# Shaping a minibinder to a lipocalin-like protein

The target is a lipocalin-like domain-containing protein from Alteromonadales, and the sequence used here may be a single domain of it. The site spans several strands and neighbouring loops, mixing aromatic side chains with polar and charged ones.

Target sequence: MKYFILVISLISSVALCEQPSHDSFTISSFSFKEPWEHYKASIFSDGTTVLIIENDANVSRTYKIENKSDTFSELLQILDNYQFMEFADNYGMNPEGMDPQCKEEWSHSGYSILTLQYSGQQKTVRINHGCKGFKREDEFKILSNSVKNTMGLMSYVGT

Starting binder: SKEEVEEELNSLFAAFALMVAMGDLEGAAAKKKEFEERSKELLEDFINDEDSPTPEDIEEIREKIERIQKFQKRLYEELKAEQQ

Predicted structure:
Amino acid sequence: MKYFILVISLISSVALCEQPSHDSFTISSFSFKEPWEHYKASIFSDGTTVLIIENDANVSRTYKIENKSDTFSELLQILDNYQFMEFADNYGMNPEGMDPQCKEEWSHSGYSILTLQYSGQQKTVRINHGCKGFKREDEFKILSNSVKNTMGLMSYVGT
Amino acid sequence: SKEEVEEELNSLFAAFALMVAMGDLEGAAAKKKEFEERSKELLEDFINDEDSPTPEDIEEIREKIERIQKFQKRLYEELKAEQQ
Repeated sequence: MKYFILVISLISSVALCEQPSHDSFTISSFSFKEPWEHYKASIFSDGTTVLIIENDANVSRTYKIENKSDTFSELLQILDNYQFMEFADNYGMNPEGMDPQCKEEWSHSGYSILTLQYSGQQKTVRINHGCKGFKREDEFKILSNSVKNTMGLMSYVGT
Repeated sequence: SKEEVEEELNSLFAAFALMVAMGDLEGAAAKKKEFEERSKELLEDFINDEDSPTPEDIEEIREKIERIQKFQKRLYEELKAEQQ
């Protein structure tokens, strides 16, 4: 009974794997307008930028976009200028009915998700494109185009 | 009609896409299963329609269902991977 082999209780340091937390900004979008398109793009604090596009024909393509090391800082200034942290978490994302923030809700309009991970904080804004007339809608559209342009996405995806 | 079938397929797909956009993995799985079951019924009803749909229309609906299912699988697996 004293031969409980405790060898298994010894932790293998080889299995210790934890992904480091990175400052990043991610934008993803889905369009129901045929041909259907989904894309997800992330930029990291060192300027590393990856775009994945998946389309109607189920073709998945990955692009590494050349950005400068200070592009992330430029992006942060844009987000701050438009008070990104002050947007609601969701617009038009209520599965049980119409979101009162929307004056109208159009069907089959797609969605966008914007996520900032910065200084140990995370902010995600989810927008159903069919949510019309929400507060600061025009500012969101300008912000969305500005971040896409700054990340170098415009030649790969539309507005 | 073909238009009515396509509209319902689009609505089922939109319900799935909403679950994915919310990050709701269980909801996405449920909507994916619902699409699979309902799209099969819709196709069978369309094939057996009194107005005799053309073979081209039937194949177009079948291809749309297959494209949606493949796309749903990719979005679902991506969401699942992000949450691990």

The binder has 84 residues and meets the target through helices 1 and 3. Every structure and binding outcome here comes from prediction, with nothing measured. Each variant is built on the current lead, the best design so far, and compared with it. All changes are to the binder.

## The aromatic patch and its surroundings

What does A17S do in helix 1?

Result: Predicted binding is essentially unchanged, and the starting design remains the lead. Serine rests against the target's F32 just as alanine does, and its hydroxyl finds no hydrogen-bond partner on the target.

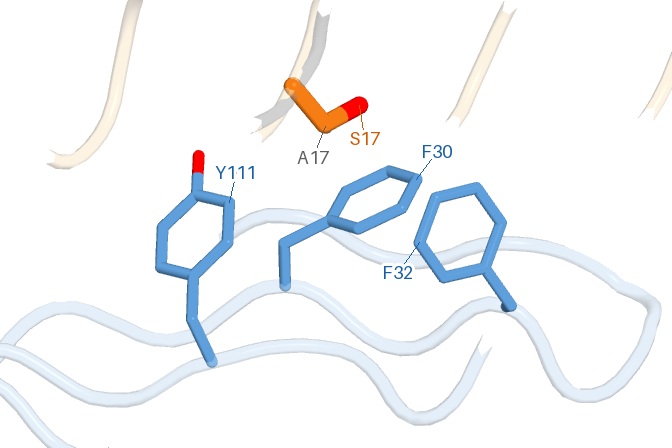
A17S beside target F30, F32 and Y111, with the old side chain gray, the new one orange and target residues blue. Only one of the repeated predictions is pictured each time, with dashes for its possible hydrogen bonds; a bond that most other predictions lack is treated as absent in the text.

How does F71L fare in helix 3?

Result: The variant is inferior by the score and is dropped. The binder's F71 lies against the target's F30, W36, H38, E54 and N55, while leucine reaches only F30 and E54. A broad, flat ring probably covers this surface better than a smaller, branched side chain.

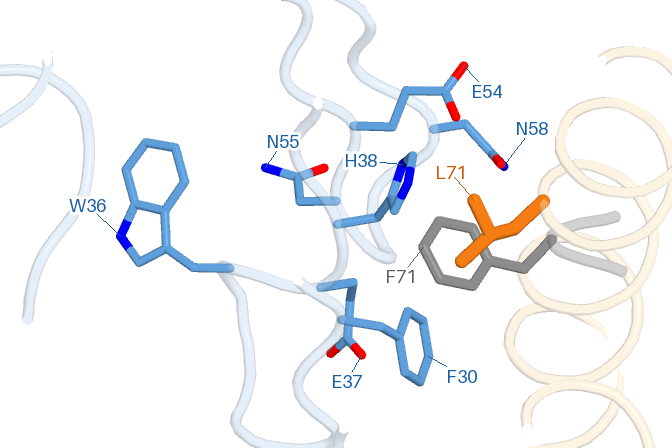
F71L with target F30, W36, H38, E54 and N55.

What happens with A14L/L18I/A21K/R74H?

Result: Predicted binding is far weaker, and the lead stands. The original residues touch the target's F32, M93, P95 and Y111, and the binder's R74 forms a salt bridge with target E54. The variant has no reliable placement on the target, so the loss cannot be traced to one change.

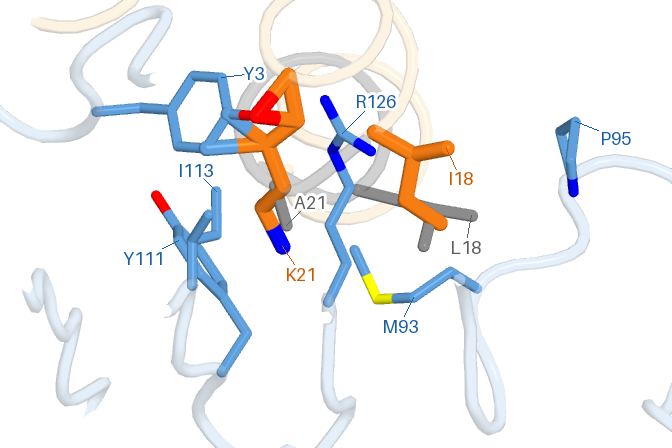
A21K and L18I near target M93, P95, Y111, I113 and R126.

Where does F13R/A14S/M19K/D45R lead?

Result: It is far inferior by the score and is set aside. In the lead, positions 13 and 14 face the aromatic patch around target F32, M19 touches target P95, and D45 in helix 2 has no consistent target contact. Again the model cannot dock the variant with confidence, leaving the cause open.

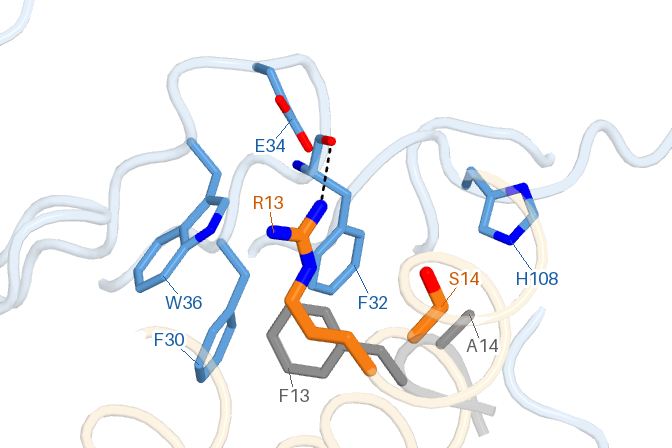
F13R and A14S near target F30, F32, W36 and H108.

And F13L/A21K/K70R/E82T?

Result: Predicted binding weakens sharply, so none of these changes is kept. They alter residues facing the target's aromatic patch, N58 and K40, and the binding geometry becomes uncertain. A21K has now appeared in two such variants, which makes it a suspect, though it is not tested alone.

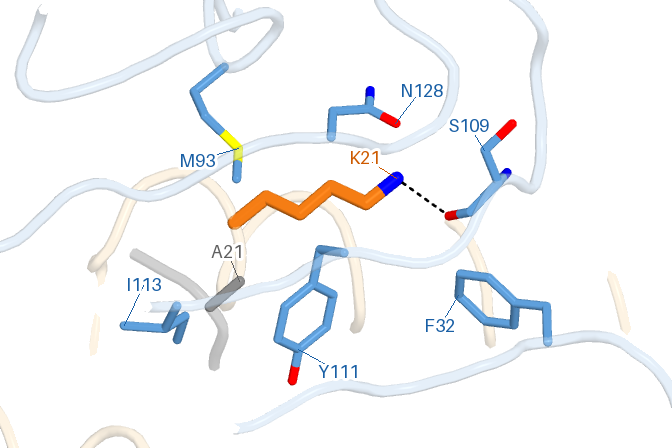
A21K near target M93, Y111, I113 and N128.

What does A14S do on its own?

Result: The variant is level with the lead by the score and is not adopted. Serine preserves alanine's contact with target F32, although the binder's S11 loses its hydrogen bond to target H108. A14S alone therefore does not account for the earlier loss with F13R/A14S/M19K/D45R.

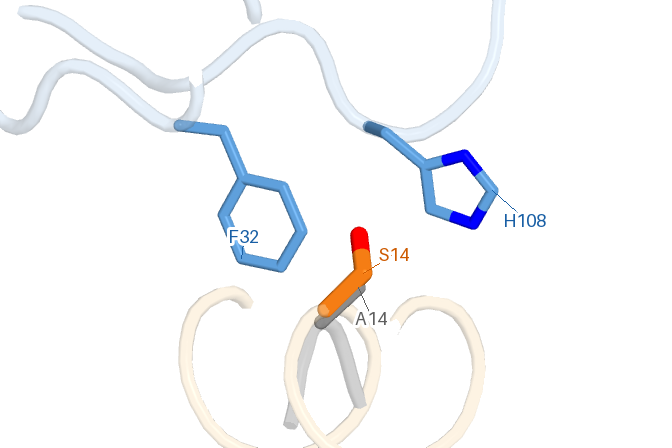
A14S with target F32 and H108.

How does the interface respond to F13Q?

Result: Predicted binding stays about the same, and so does the lead. Phenylalanine sits against the target's F30, F32 and W36, whereas glutamine only grazes the first two. New contacts from the binder's L18 to target Y111 and from L75 to target F30 may compensate.

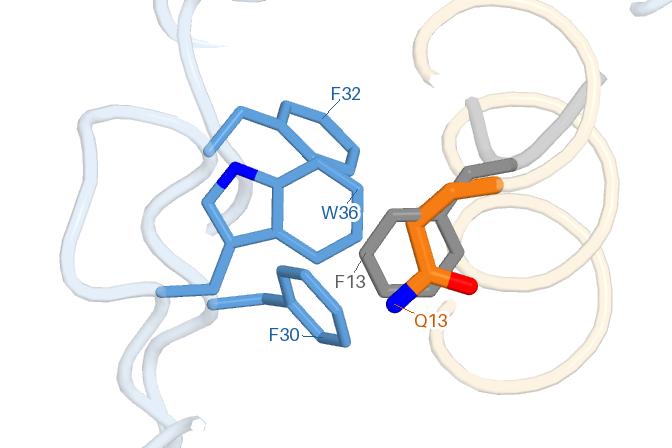
F13Q with target F30, F32 and W36.

## The polar rim

What comes of S11D in helix 1?

Result: Predicted binding is stronger, and this variant becomes the current lead. Both serine and aspartate hydrogen-bond to the target's H108, so the contacts alone do not explain the gain. A charged carboxylate may simply be a better partner for histidine than a neutral hydroxyl.

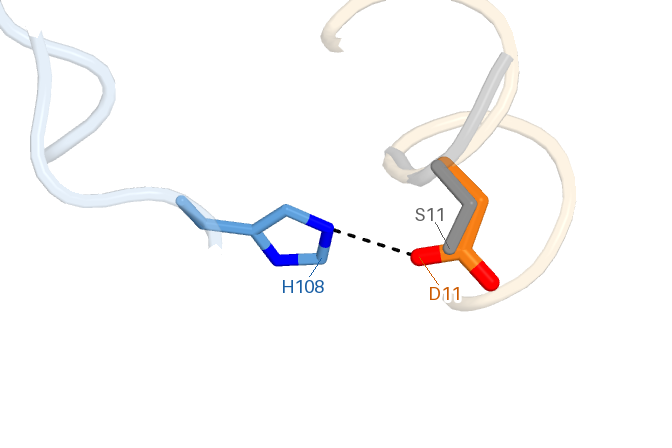
S11D with target H108.

What about E82M, near the end of helix 3?

Result: By the score it is inferior, so glutamate stays. The binder's E82 forms a salt bridge with the target's K40, which methionine hardly reaches. Losing that charge pair is the likely cost.

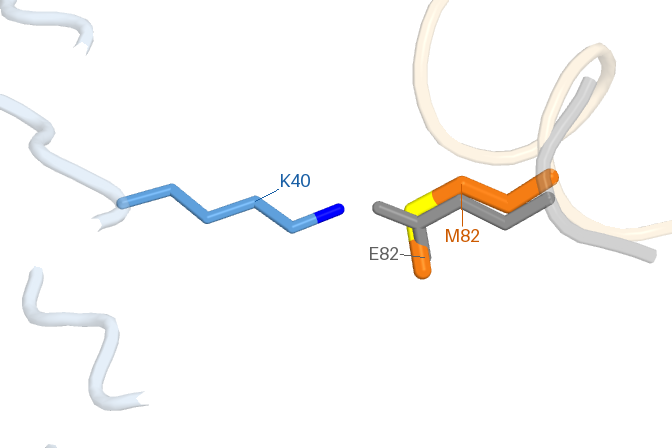
E82M with target K40.

## The target-facing side of helix 1

How does A17F compare with the lead?

Result: There is no real shift in predicted binding, and alanine is retained. In this lead, A17 touches the target's F30 and F32. Phenylalanine adds target Y111, while the binder's K64 loses touch with target W36. With serine also tolerated, position 17 seems fairly indifferent to size.

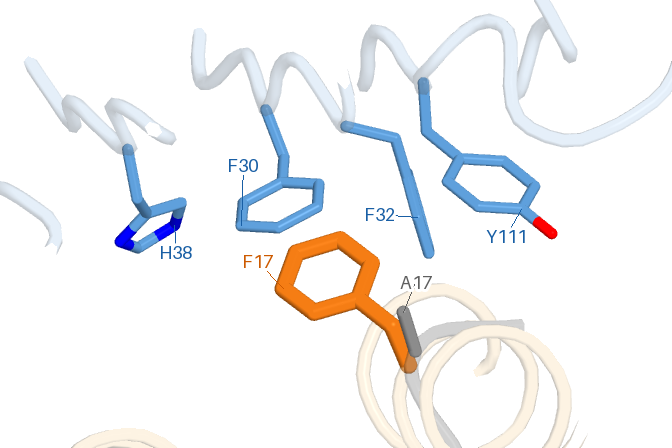
A17F with target F30, F32, H38 and Y111.

What is the effect of L18N?

Result: Predicted binding is much weaker, and the change is discarded. Leucine leans on the target's M93 and P95, but asparagine leaves both and merely brushes target N128. This loop probably needs a longer stretch of hydrocarbon than asparagine offers.

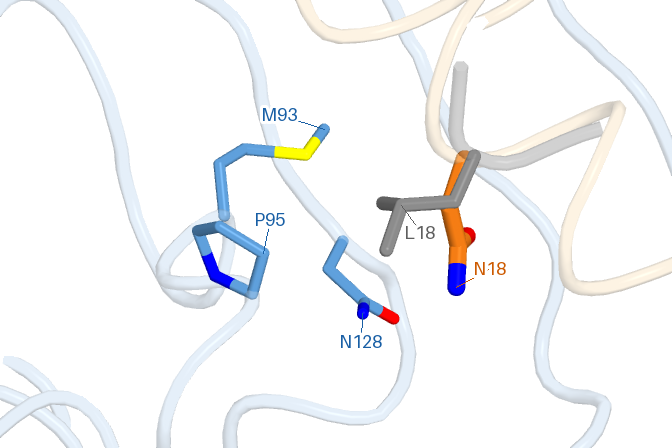
L18N with target M93, P95 and N128.

How does F13V perform?

Result: It is inferior to the lead by the score and goes no further. Valine keeps the target's F32 but gives up F30 and W36, and the binder's M22 and F71 also lose contacts. Glutamine shed packing here without a penalty, so the missing ring is not a full explanation. Valine's short, branched shape, which suits helices poorly, may contribute.

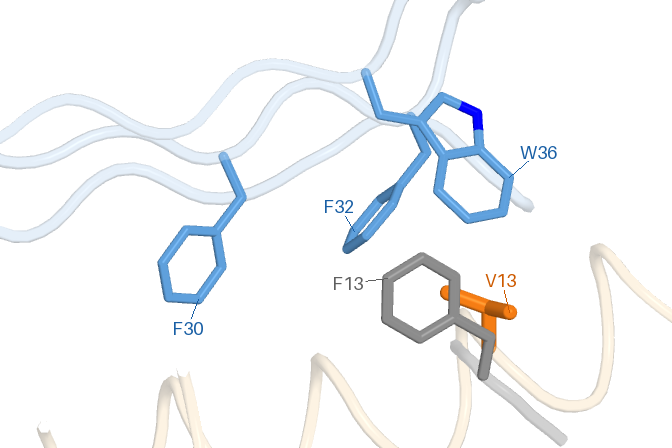
F13V with target F30, F32 and W36.

What follows from A21V?

Result: Predicted binding is weaker, so alanine remains. The binder's A21 touches target Y111 and hydrogen-bonds through its backbone to target R126. Valine keeps both and adds packing against the target's M93, I113 and R126, so lost contacts are not the explanation. The spot may be too tight for extra bulk, which would also fit the variants carrying A21K.

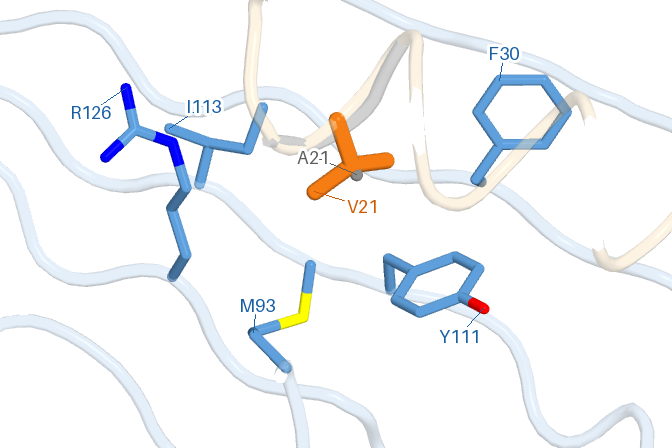
A21V with target M93, Y111, I113 and R126.

What does A14D bring?

Result: The variant is far superior by the score and takes over as the current lead. Alanine touches only the target's F32. Aspartate keeps that contact, packs against target H108, and hydrogen-bonds to both the H108 backbone and target Y111. The binder's A17 and L18 now touch Y111 too, though a few contacts elsewhere fade. The carboxylate appears to satisfy polar groups that neither alanine nor serine engages.

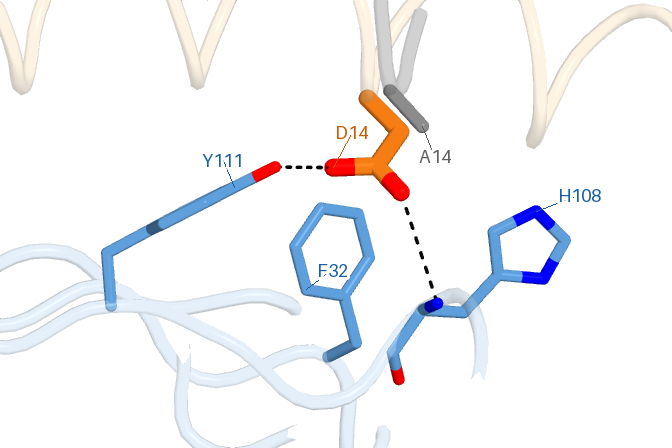
A14D with target F32, H108 and Y111.

How does L18K fare?

Result: Predicted binding is comparable, and the lead keeps leucine. Lysine holds on to the target's M93 and Y111, trading P95 for a hydrogen bond to the backbone of target N94. Unlike asparagine, it has a long hydrocarbon stem that can plausibly stand in for leucine.

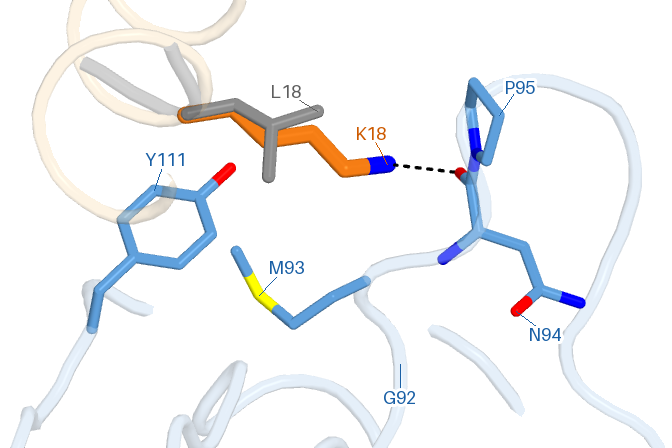
L18K with target M93, N94, P95 and Y111.

## Across helices 1 and 3

What happens with E7D/F13W/L18F/R74D?

Result: The combination is inferior by the score and is not carried forward. Position 7 still only skims target H108, and the new rings at 13 and 18 touch the same target residues as before. The clearest difference is at 74, where arginine has a salt bridge to target E54 and hydrogen bonds to the target's N55 backbone and N58. Aspartate loses these and puts a negative charge beside E54. That is a plausible cause, although R74D is not isolated.

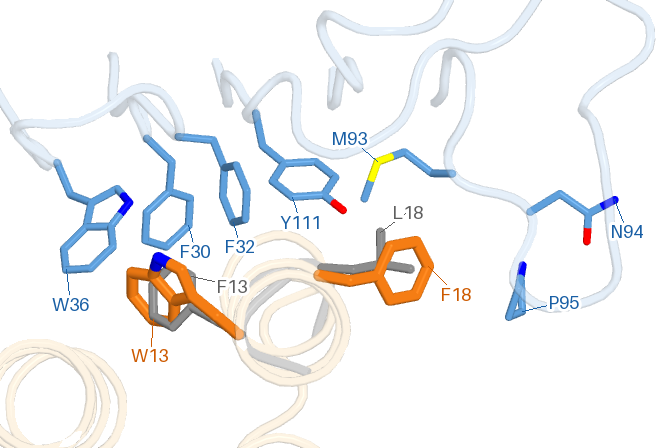
L18F and F13W with target F32, W36, M93, P95 and Y111.

What happens with F13R/L18K/I68W/R74K?

Result: Predicted binding is stronger, and all four changes enter the current lead. Like phenylalanine, R13 lies against the target's F32 and W36, and it adds a hydrogen bond to the F32 backbone. K18 again reaches the backbone of target N94. W68 keeps isoleucine's contact with target W36 while also packing against and hydrogen-bonding to target D56. K74 preserves the salt bridge to target E54 but loses arginine's other hydrogen bonds.

L18K made little difference alone, so the gain probably comes from the other changes or their combination. F13R also appeared in a much poorer variant, a reminder that a group's outcome is no verdict on each member.

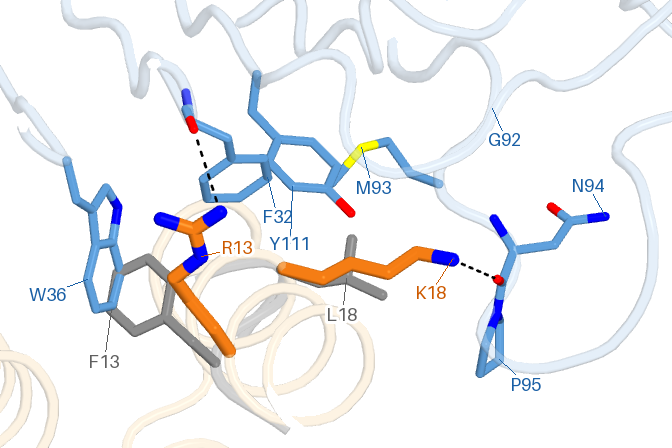
L18K and F13R with target F32, W36, M93, N94 and Y111.

What does Q72T do in helix 3?

Result: By the score the two designs are about equal, and glutamine stays. Both side chains touch the target's W36. The binder's L75 gains a contact with that ring, while R13 loses its hydrogen bond to the target backbone, and these shifts may offset each other.

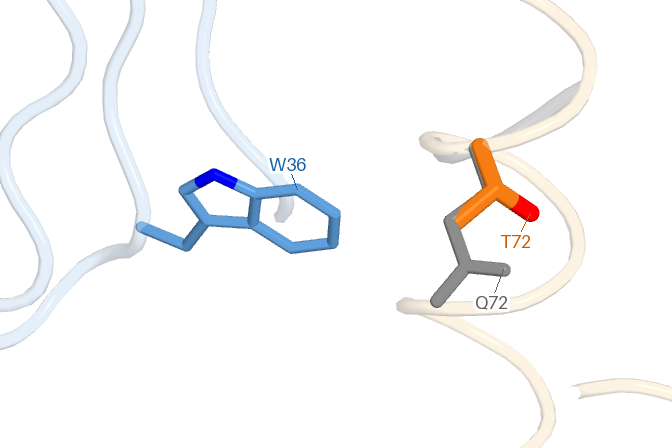
Q72T with target W36.

## The complete interface

The best design carries S11D/F13R/A14D/L18K/I68W/R74K. It is far superior to the start by the score, and its interface is predicted with confidence.

Final binder: SKEEVEEELNDLRDAFAKMVAMGDLEGAAAKKKEFEERSKELLEDFINDEDSPTPEDIEEIREKIERWQKFQKKLYEELKAEQQ

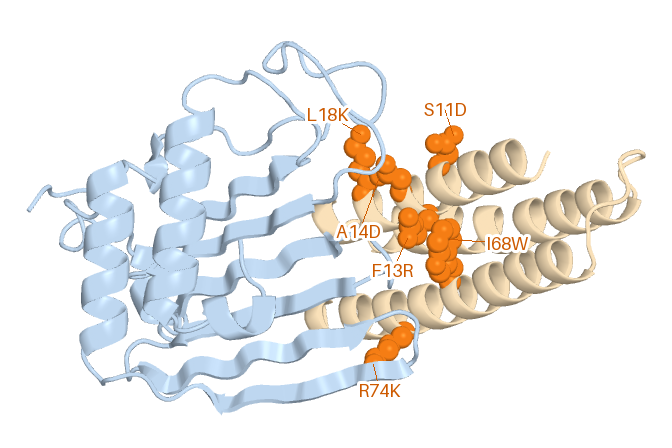
The whole final complex, with the target pale blue, the binder pale orange and side chains that differ from the start shown as orange spheres.

## What this target wants

On helix 1, the predictions favor aspartates at binder positions 11 and 14, facing the target's H108 and, from 14, Y111. A14D gives the clearest gain of any single change. Position 18 does best with a long side chain, leucine or lysine, lying against target M93. Position 21 favors a small alanine, while 17 is permissive. At 13, beside the target's F32 and W36, phenylalanine and glutamine both serve, and arginine works in the final combination.

On helix 3, the predictions favor phenylalanine at 71 and glutamate at 82, opposite target K40. A positive charge at 74, facing target E54, and tryptophan at 68, spanning target W36 and D56, also look favorable, though that evidence comes from grouped changes.

The models argue against valine at 13 or 21, asparagine at 18, leucine at 71 and losing the charge at 82, and more tentatively against lysine at 21 or an acid at 74. Extra contacts alone do not strengthen predicted binding here. The favored designs keep the aromatic patch covered and give the polar groups around it well-matched partners.